# Fitting a nanobody to an antibiotic biosynthesis monooxygenase

This site on an antibiotic biosynthesis monooxygenase from Planctomycetaceae poses a problem of mixed chemistry. Valines, leucines, prolines and a tyrosine lie among threonines and arginines, so a binder has to cover nonpolar surface while leaving polar groups with water or another partner. The binder here is a 120-residue nanobody. All structures and binding effects described below come from computation, not from measurement.

Target sequence: MIYVNVLLTVREAADVPEIRQLLQKQGELSRAEPGCLRFEVYQSKNDSKVFILNEHWESQTALDAHRLAEAYTTIYVPRVLPRVDRVPHPSGLVQ

Starting nanobody: QVQLVESGGGLVQAGGSLRLSCAASGSISSFPLIGWYRQAPGKQREVVATSINERKTYYADSVKGRFTISRDNDKNTVDLQMNNLKPEDTADYYCRAFRFTDGYDIVGYWGQGTQVTVSS

Backbone model:
Amino acid sequence: MIYVNVLLTVREAADVPEIRQLLQKQGELSRAEPGCLRFEVYQSKNDSKVFILNEHWESQTALDAHRLAEAYTTIYVPRVLPRVDRVPHPSGLVQ
Amino acid sequence: QVQLVESGGGLVQAGGSLRLSCAASGSISSFPLIGWYRQAPGKQREVVATSINERKTYYADSVKGRFTISRDNDKNTVDLQMNNLKPEDTADYYCRAFRFTDGYDIVGYWGQGTQVTVSS
Repeated sequence: MIYVNVLLTVREAADVPEIRQLLQKQGELSRAEPGCLRFEVYQSKNDSKVFILNEHWESQTALDAHRLAEAYTTIYVPRVLPRVDRVPHPSGLVQ
Repeated sequence: QVQLVESGGGLVQAGGSLRLSCAASGSISSFPLIGWYRQAPGKQREVVATSINERKTYYADSVKGRFTISRDNDKNTVDLQMNNLKPEDTADYYCRAFRFTDGYDIVGYWGQGTQVTVSS
């Protein structure tokens, strides 16, 4: 089980509406990928520029495949990442 | 650092062809994602074509059937063959390569660009 929490901060407020739509589509495509157990996109209520990706992957193989799949290669990398500051937090579950 | 150098741009008439080439200072086989982007005057930079893990390609809808991306391991280049060019293909064309790190980071590299002008 691979857990990743990604913090994205949109650099320009004018980009927020488009980034939200792109991340919505990214989440939709990612949830349909083999080995994706969760892909949820949250927008902060305190700061509309801030988004959180909460990701659960079945295995490292599933995550490696995700990084070469449609959502990642056609939306996330080319259209989202140029307009955000990204801080990934690969995580362990605390129980 | 990785350096990417584009070449092959220029002026061409509509219906013509150009071949762009992106030379990398390191091995292109080390980049799971490498491709071509373009920026027309007054527009945002957009993806044109991506070579994925040497086995898959992605094309933007506006160029499907006209453009072909390929990796040339002998020349250590990623090439974009552009056929049946249209005035709307006029843009600065950029090569971009990505590496993934074990720390879940994504490292992207841009070339400096090559200008393509398609005249009617």

Residues are numbered sequentially along each chain, without an antibody numbering scheme. At the outset, the binder's L33 in CDR1, I52 and Y58 in CDR2, and framework residues Y37 and V47 cover target T73, T74, V77 and P78. CDR3 adds F98 against target V77, along with contacts from its own F100, Y104 and I106. Every mutation is in the binder, and each candidate is compared with the parent sequence, meaning the best design so far.

## Candidate 1: F100G and Y104I

For F100G with Y104I, the prediction is greatly weakened binding relative to the parent sequence. In the parent, binder F100 lies against target R67, L68 and Y72. Binder Y104 rests on target V4, L63 and P90 and makes a backbone hydrogen bond to R86. The candidate has no reliable bound structure. Losing two aromatic rings probably removes too much packing surface, though the cost cannot be divided between them.

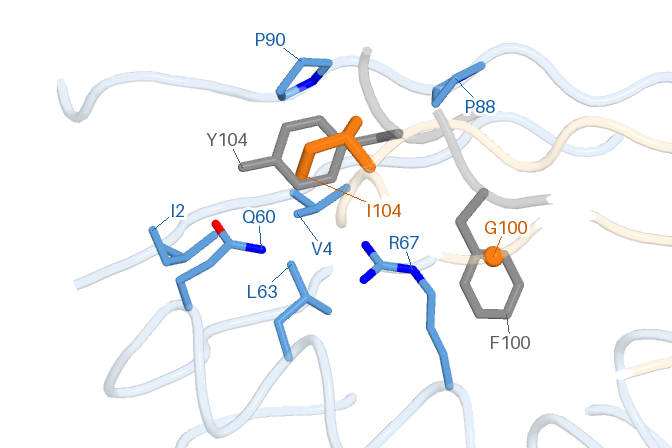
F100G and Y104I are shown with old side chains in gray, new in orange, and target residues including V4, L63, R67 and P90 in blue. Each close-up shows one of several predicted models, with close polar atoms joined by dashes; a bond that most other predictions lack is treated as absent in the text.

## Candidate 2: D105E and I106L

Placed in the parent sequence, D105E and I106L shift predicted binding unfavorably. Binder D105 only grazes target R67, R86 and P88, while binder I106 sits against target Y72, L81 and R86. Both mutations look conservative, one lengthening an acid and the other moving a branch point. The resulting complex is too uncertain to show which one matters.

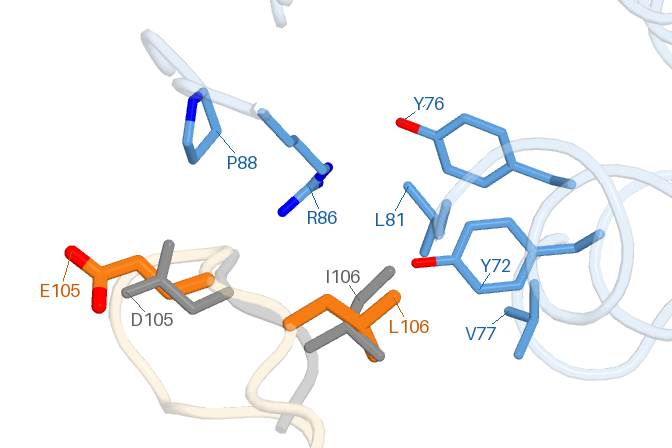
D105E and I106L appear near target Y72, L81, R86 and P88.

## Candidate 3: F100Q

F100Q is expected to weaken binding. Glutamine offers a flexible, polar amide where phenylalanine presents a flat face to target R67, L68 and Y72. No dependable placement of this candidate emerges, but a reasonable inference is that the patch prefers a ring to a group that is costly to take out of water.

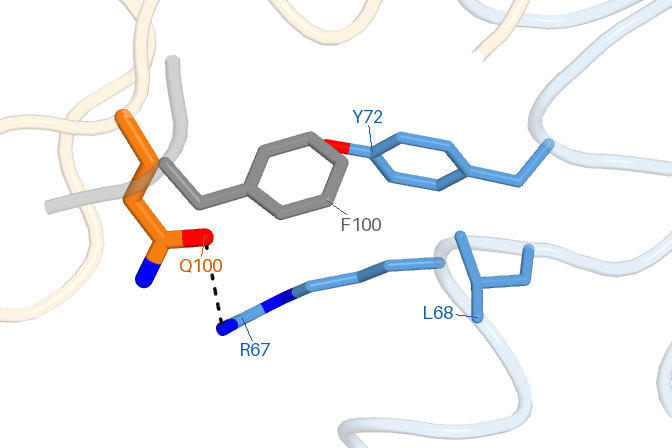
F100Q is drawn beside target R67, L68 and Y72.

## Candidate 4: T101W

With T101W installed, the nanobody is predicted to be an inferior binder. Binder T101 makes only glancing contact with target R67, and the tryptophan version cannot be positioned with confidence. The contacts do not explain the loss, although so large a side chain might disturb the shape of CDR3.

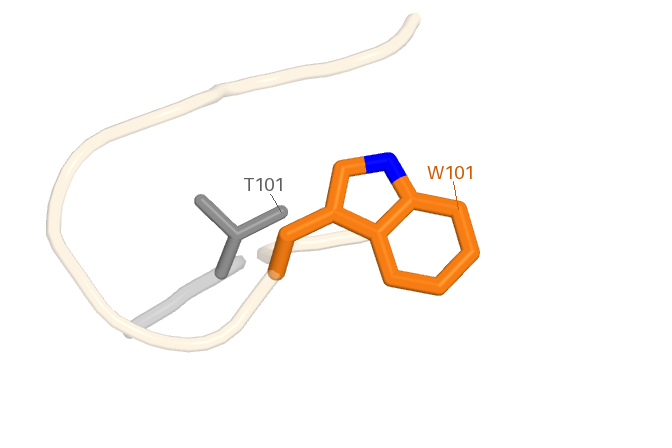
T101W is shown with no target residue near enough to draw.

## Candidate 5: F100Y

For F100Y, predicted binding is essentially unchanged relative to the parent sequence. Tyrosine keeps the packing against target R67 and Y72, gives up L68, and adds a hydrogen bond to the backbone of R67. Set beside F100Q, this suggests that the ring is the useful feature. An extra hydrogen bond need not pay, since its partners must first release water. The parent keeps F100.

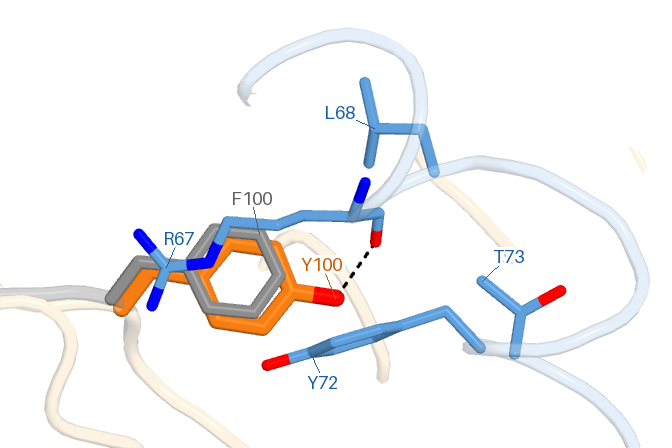
F100Y sits among target R67, L68, Y72 and T73.

## Candidate 6: Y104K

Introducing Y104K into the parent sequence shifts computed binding sharply for the worse. The tyrosine covers target V4, L63 and P90, a nonpolar cluster with nothing to offset a charge. Lysine is both narrower and charged, which probably makes it a poor fit, though its own contacts cannot be established.

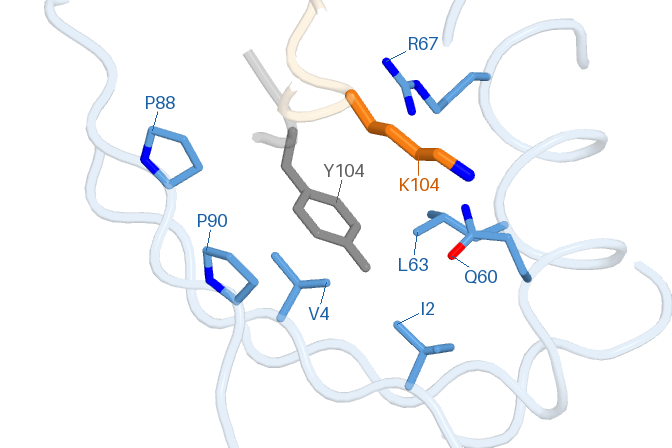
Y104K is laid onto the earlier design's pose, near target V4, L63, P88 and P90.

## Candidate 7: T101S

T101S is expected to leave binding about as it is. Serine, like threonine, merely brushes target R67, so the lost methyl group seems to contribute little. Given the T101W result, this position appears to suit small side chains. The starting sequence remains the parent.

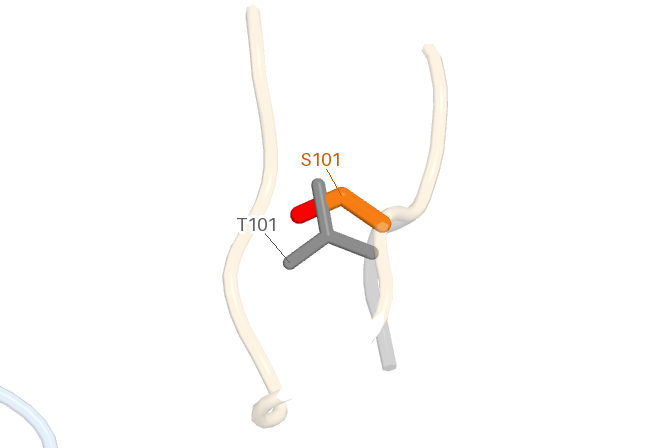
T101S appears without target residues, none being close enough to include.

## Candidate 8: Y58D

With Y58D installed, the nanobody is predicted to be a superior binder. Both tyrosine and aspartate lie against target T74, so the contacts do not account for the gain. A short, polar side chain may simply be more comfortable than a large ring beside this threonine. Y58D is carried forward into the parent sequence.

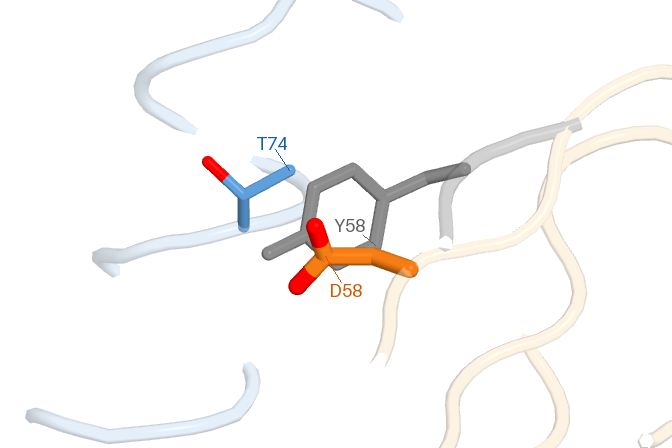
Y58D is drawn next to target T74.

## Candidate 9: Y104R

For Y104R, the prediction is weaker binding than that of the updated parent sequence. Arginine leaves target V4, L63 and P90 and loses the backbone hydrogen bond to R86. Instead it hydrogen-bonds to target Q60 and meets R67 through packing and a backbone hydrogen bond.

The neighbors adjust too. Binder D105 gains a salt bridge with target R86, and binder F100 trades target Y72 for L68. Binder T101 loses a backbone hydrogen bond to target R67, and binder I106 parts from target L81. The new polar contacts apparently do not repay what is lost, and Y104 stays.

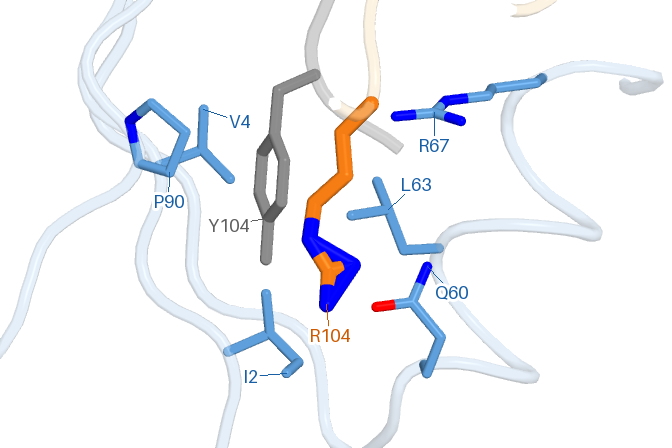
Y104R is shown with target V4, Q60, L63, R67 and P90.

## Candidate 10: I52Y and F100V

Together in the parent sequence, I52Y and F100V cause a large unfavorable shift in predicted binding. Binder I52 normally touches target T73, and binder F100 now rests on target R67 and Y72. The candidate yields no trustworthy pose. Losing the ring at 100 fits the earlier results, but crowding at 52 could also contribute.

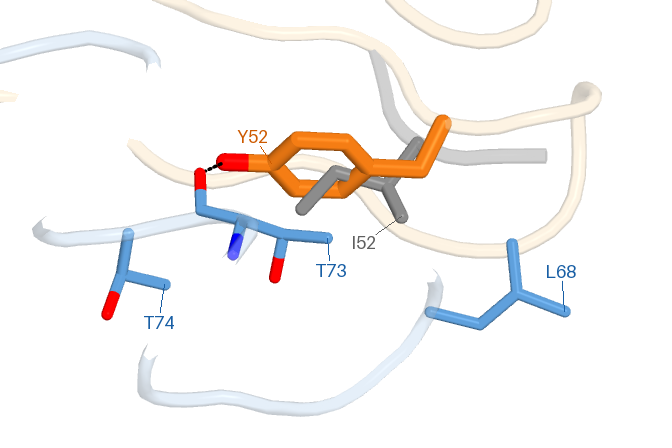
I52Y is seen near target L68, T73 and T74.

## Candidate 11: I106A

I106A is expected to improve binding greatly. Isoleucine packs against target Y72, L81 and R86, whereas alanine only skims R86. Elsewhere, however, binder F98 gains contact with target L81, and binder R96 forms a hydrogen bond to the backbone of target V77. The backbone hydrogen bond from binder T101 to target R67 is lost.

One interpretation is that isoleucine acts as a spacer, and trimming it lets its neighbors settle onto the target. This also fits the lack of benefit in the candidate carrying the equally bulky leucine. A residue can touch the target extensively and still be in the way. I106A joins Y58D in the parent sequence.

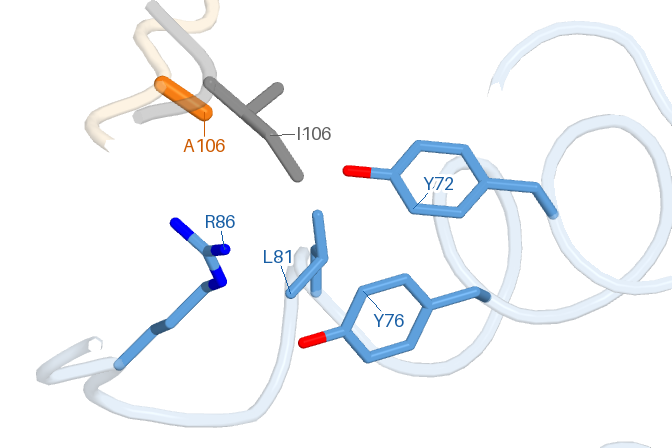
I106A is drawn with target Y72, Y76, L81 and R86.

## Candidate 12: L33K and Y104F

Carrying L33K and Y104F, the nanobody is predicted to be a far inferior binder. In the parent, binder L33 contacts target T73 and V77, and binder Y104 now covers target P88 as well as V4, L63 and P90. No credible complex is obtained for the candidate. A charge beside target V77 is a plausible liability, but the tyrosine hydroxyl disappears at the same time, so its importance remains open.

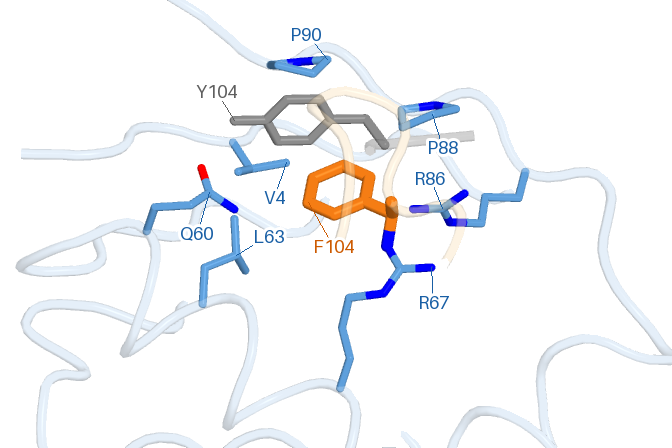
Y104F appears among target V4, L63, R86, P88 and P90.

## Candidate 13: I52L and D105S

For I52L with D105S, computed binding is much weaker than that of the parent sequence. Binder I52 leans on target T73, while binder D105 scarcely reaches target R86 and P88. The candidate's binding geometry is unresolved, and these modest contacts do not explain so large a drop. Isoleucine's branching may matter, as may an acid near target R86.

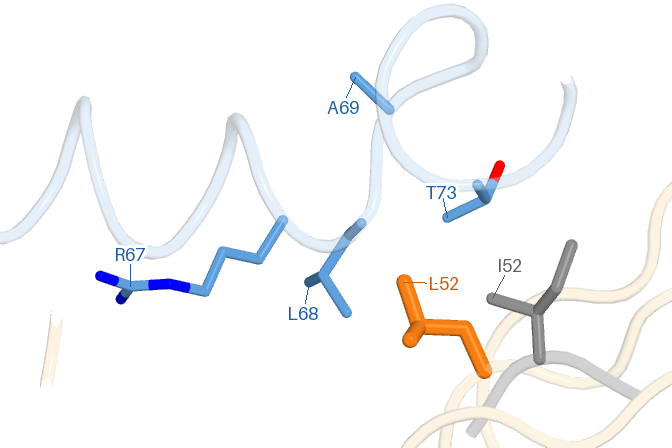
I52L is shown near target R67, L68, A69 and T73.

## Candidate 14: D102G and G103P

Placed in the parent sequence, D102G and G103P shift predicted binding favorably. Binder D102 has no persistent target contact, but G102 makes a backbone hydrogen bond to target R67, and P103 preserves the one made by G103. Binder Y37 gains a hydrogen bond to the backbone of target P78, and binder R96 gains packing against target P82. Binder N53 loses touch with target L68.

Glycine permits unusual backbone angles and proline restricts them, so together they may favor a turn that fits around target R67. Neither is tested alone, and both enter the parent sequence.

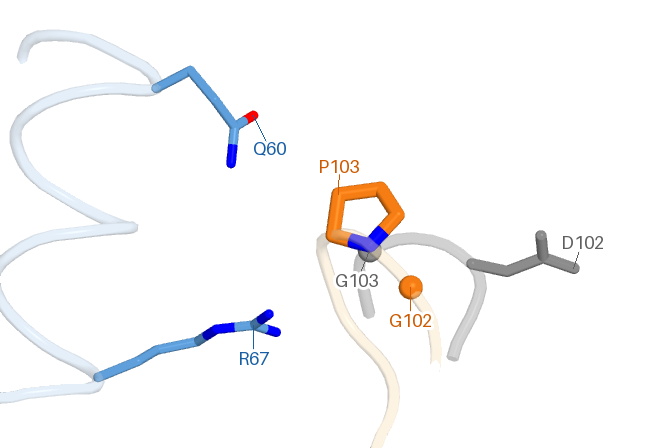
D102G and G103P are drawn beside target Q60 and R67.

## Candidate 15: F98D

F98D is expected to weaken binding severely. Phenylalanine spans target Y72, V77 and L81, while aspartate retains only V77. Binder Y37 and R96 lose their hydrogen bonds to the target backbone, and binder V47 leaves target R79. New contacts from binder L33, F100 and P103, to target Y72, L68 and Q60 respectively, do not compensate. Unlike at position 58, aspartate here faces a largely nonpolar patch, where its charge is probably costly to bury.

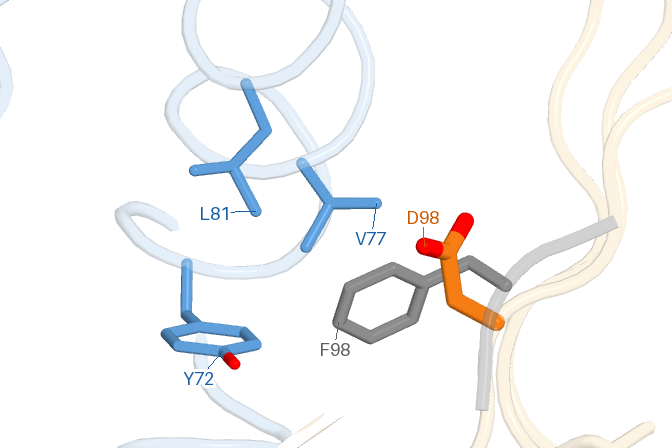
F98D is seen with target Y72, V77 and L81.

## Candidate 16: L33F and D58I

With L33F and D58I installed, the nanobody is predicted to be a much poorer binder. Binder F33 still touches target T73 and V77, and binder I58 reaches target P78 as well as T74. The losses lie elsewhere: binder V47 leaves target P78, binder F98 leaves target Y72, and binder R96 loses its hydrogen bond to target V77. Added bulk may displace the nanobody, though neither mutation can be singled out.

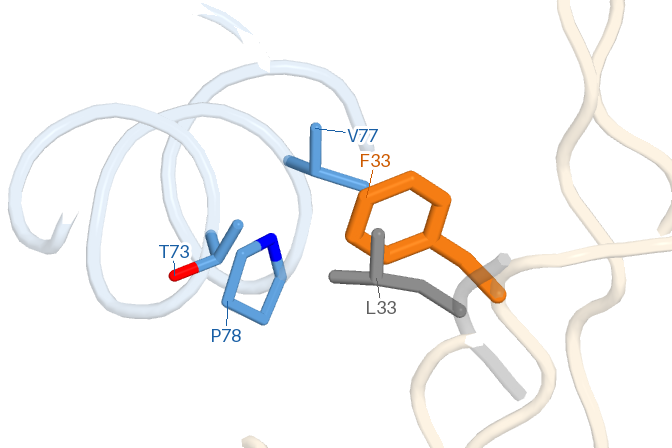
L33F is shown against target T73, V77 and P78.

## The resulting design

The best design overall is candidate 14, which carries Y58D, D102G, G103P and I106A. It is predicted to bind far better than the starting nanobody, and its interface is modelled with confidence.

Final sequence: QVQLVESGGGLVQAGGSLRLSCAASGSISSFPLIGWYRQAPGKQREVVATSINERKTDYADSVKGRFTISRDNDKNTVDLQMNNLKPEDTADYYCRAFRFTGPYDAVGYWGQGTQVTVSS

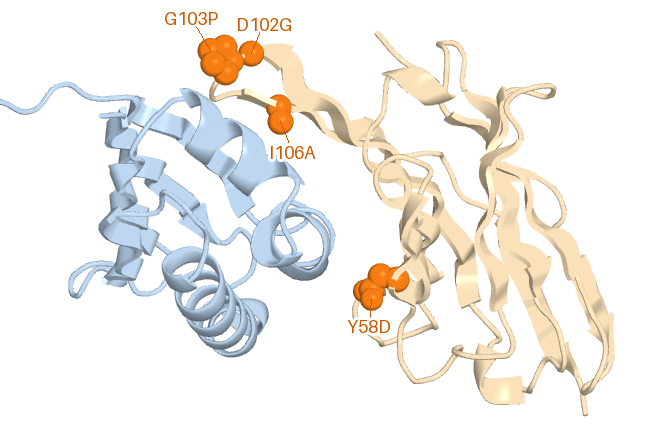
The whole final complex shows the target in pale blue and the binder in pale orange, with side chains that differ from the start as orange spheres.

## What this target wants from a binder

The predictions favor an interface carried by aromatic side chains in CDR3. Binder F98 covers target Y72, V77 and L81, phenylalanine or tyrosine at binder position 100 meets target R67 and Y72, and binder Y104 covers target V4, L63, P88 and P90. In support, binder Y37 and R96 hydrogen-bond to the target backbone at P78 and V77.

Around these anchors, the predictions favor compact binder residues: alanine at 106, aspartate at 58, threonine or serine at 101, and a glycine-proline pair at 102 and 103. Binder L33, I52 and D105 are sensible to keep, although the evidence comes only from paired mutations. The changes to avoid are a charge in place of the ring at 98 or 104, loss of the ring at 100, and bulk at 101 or 106.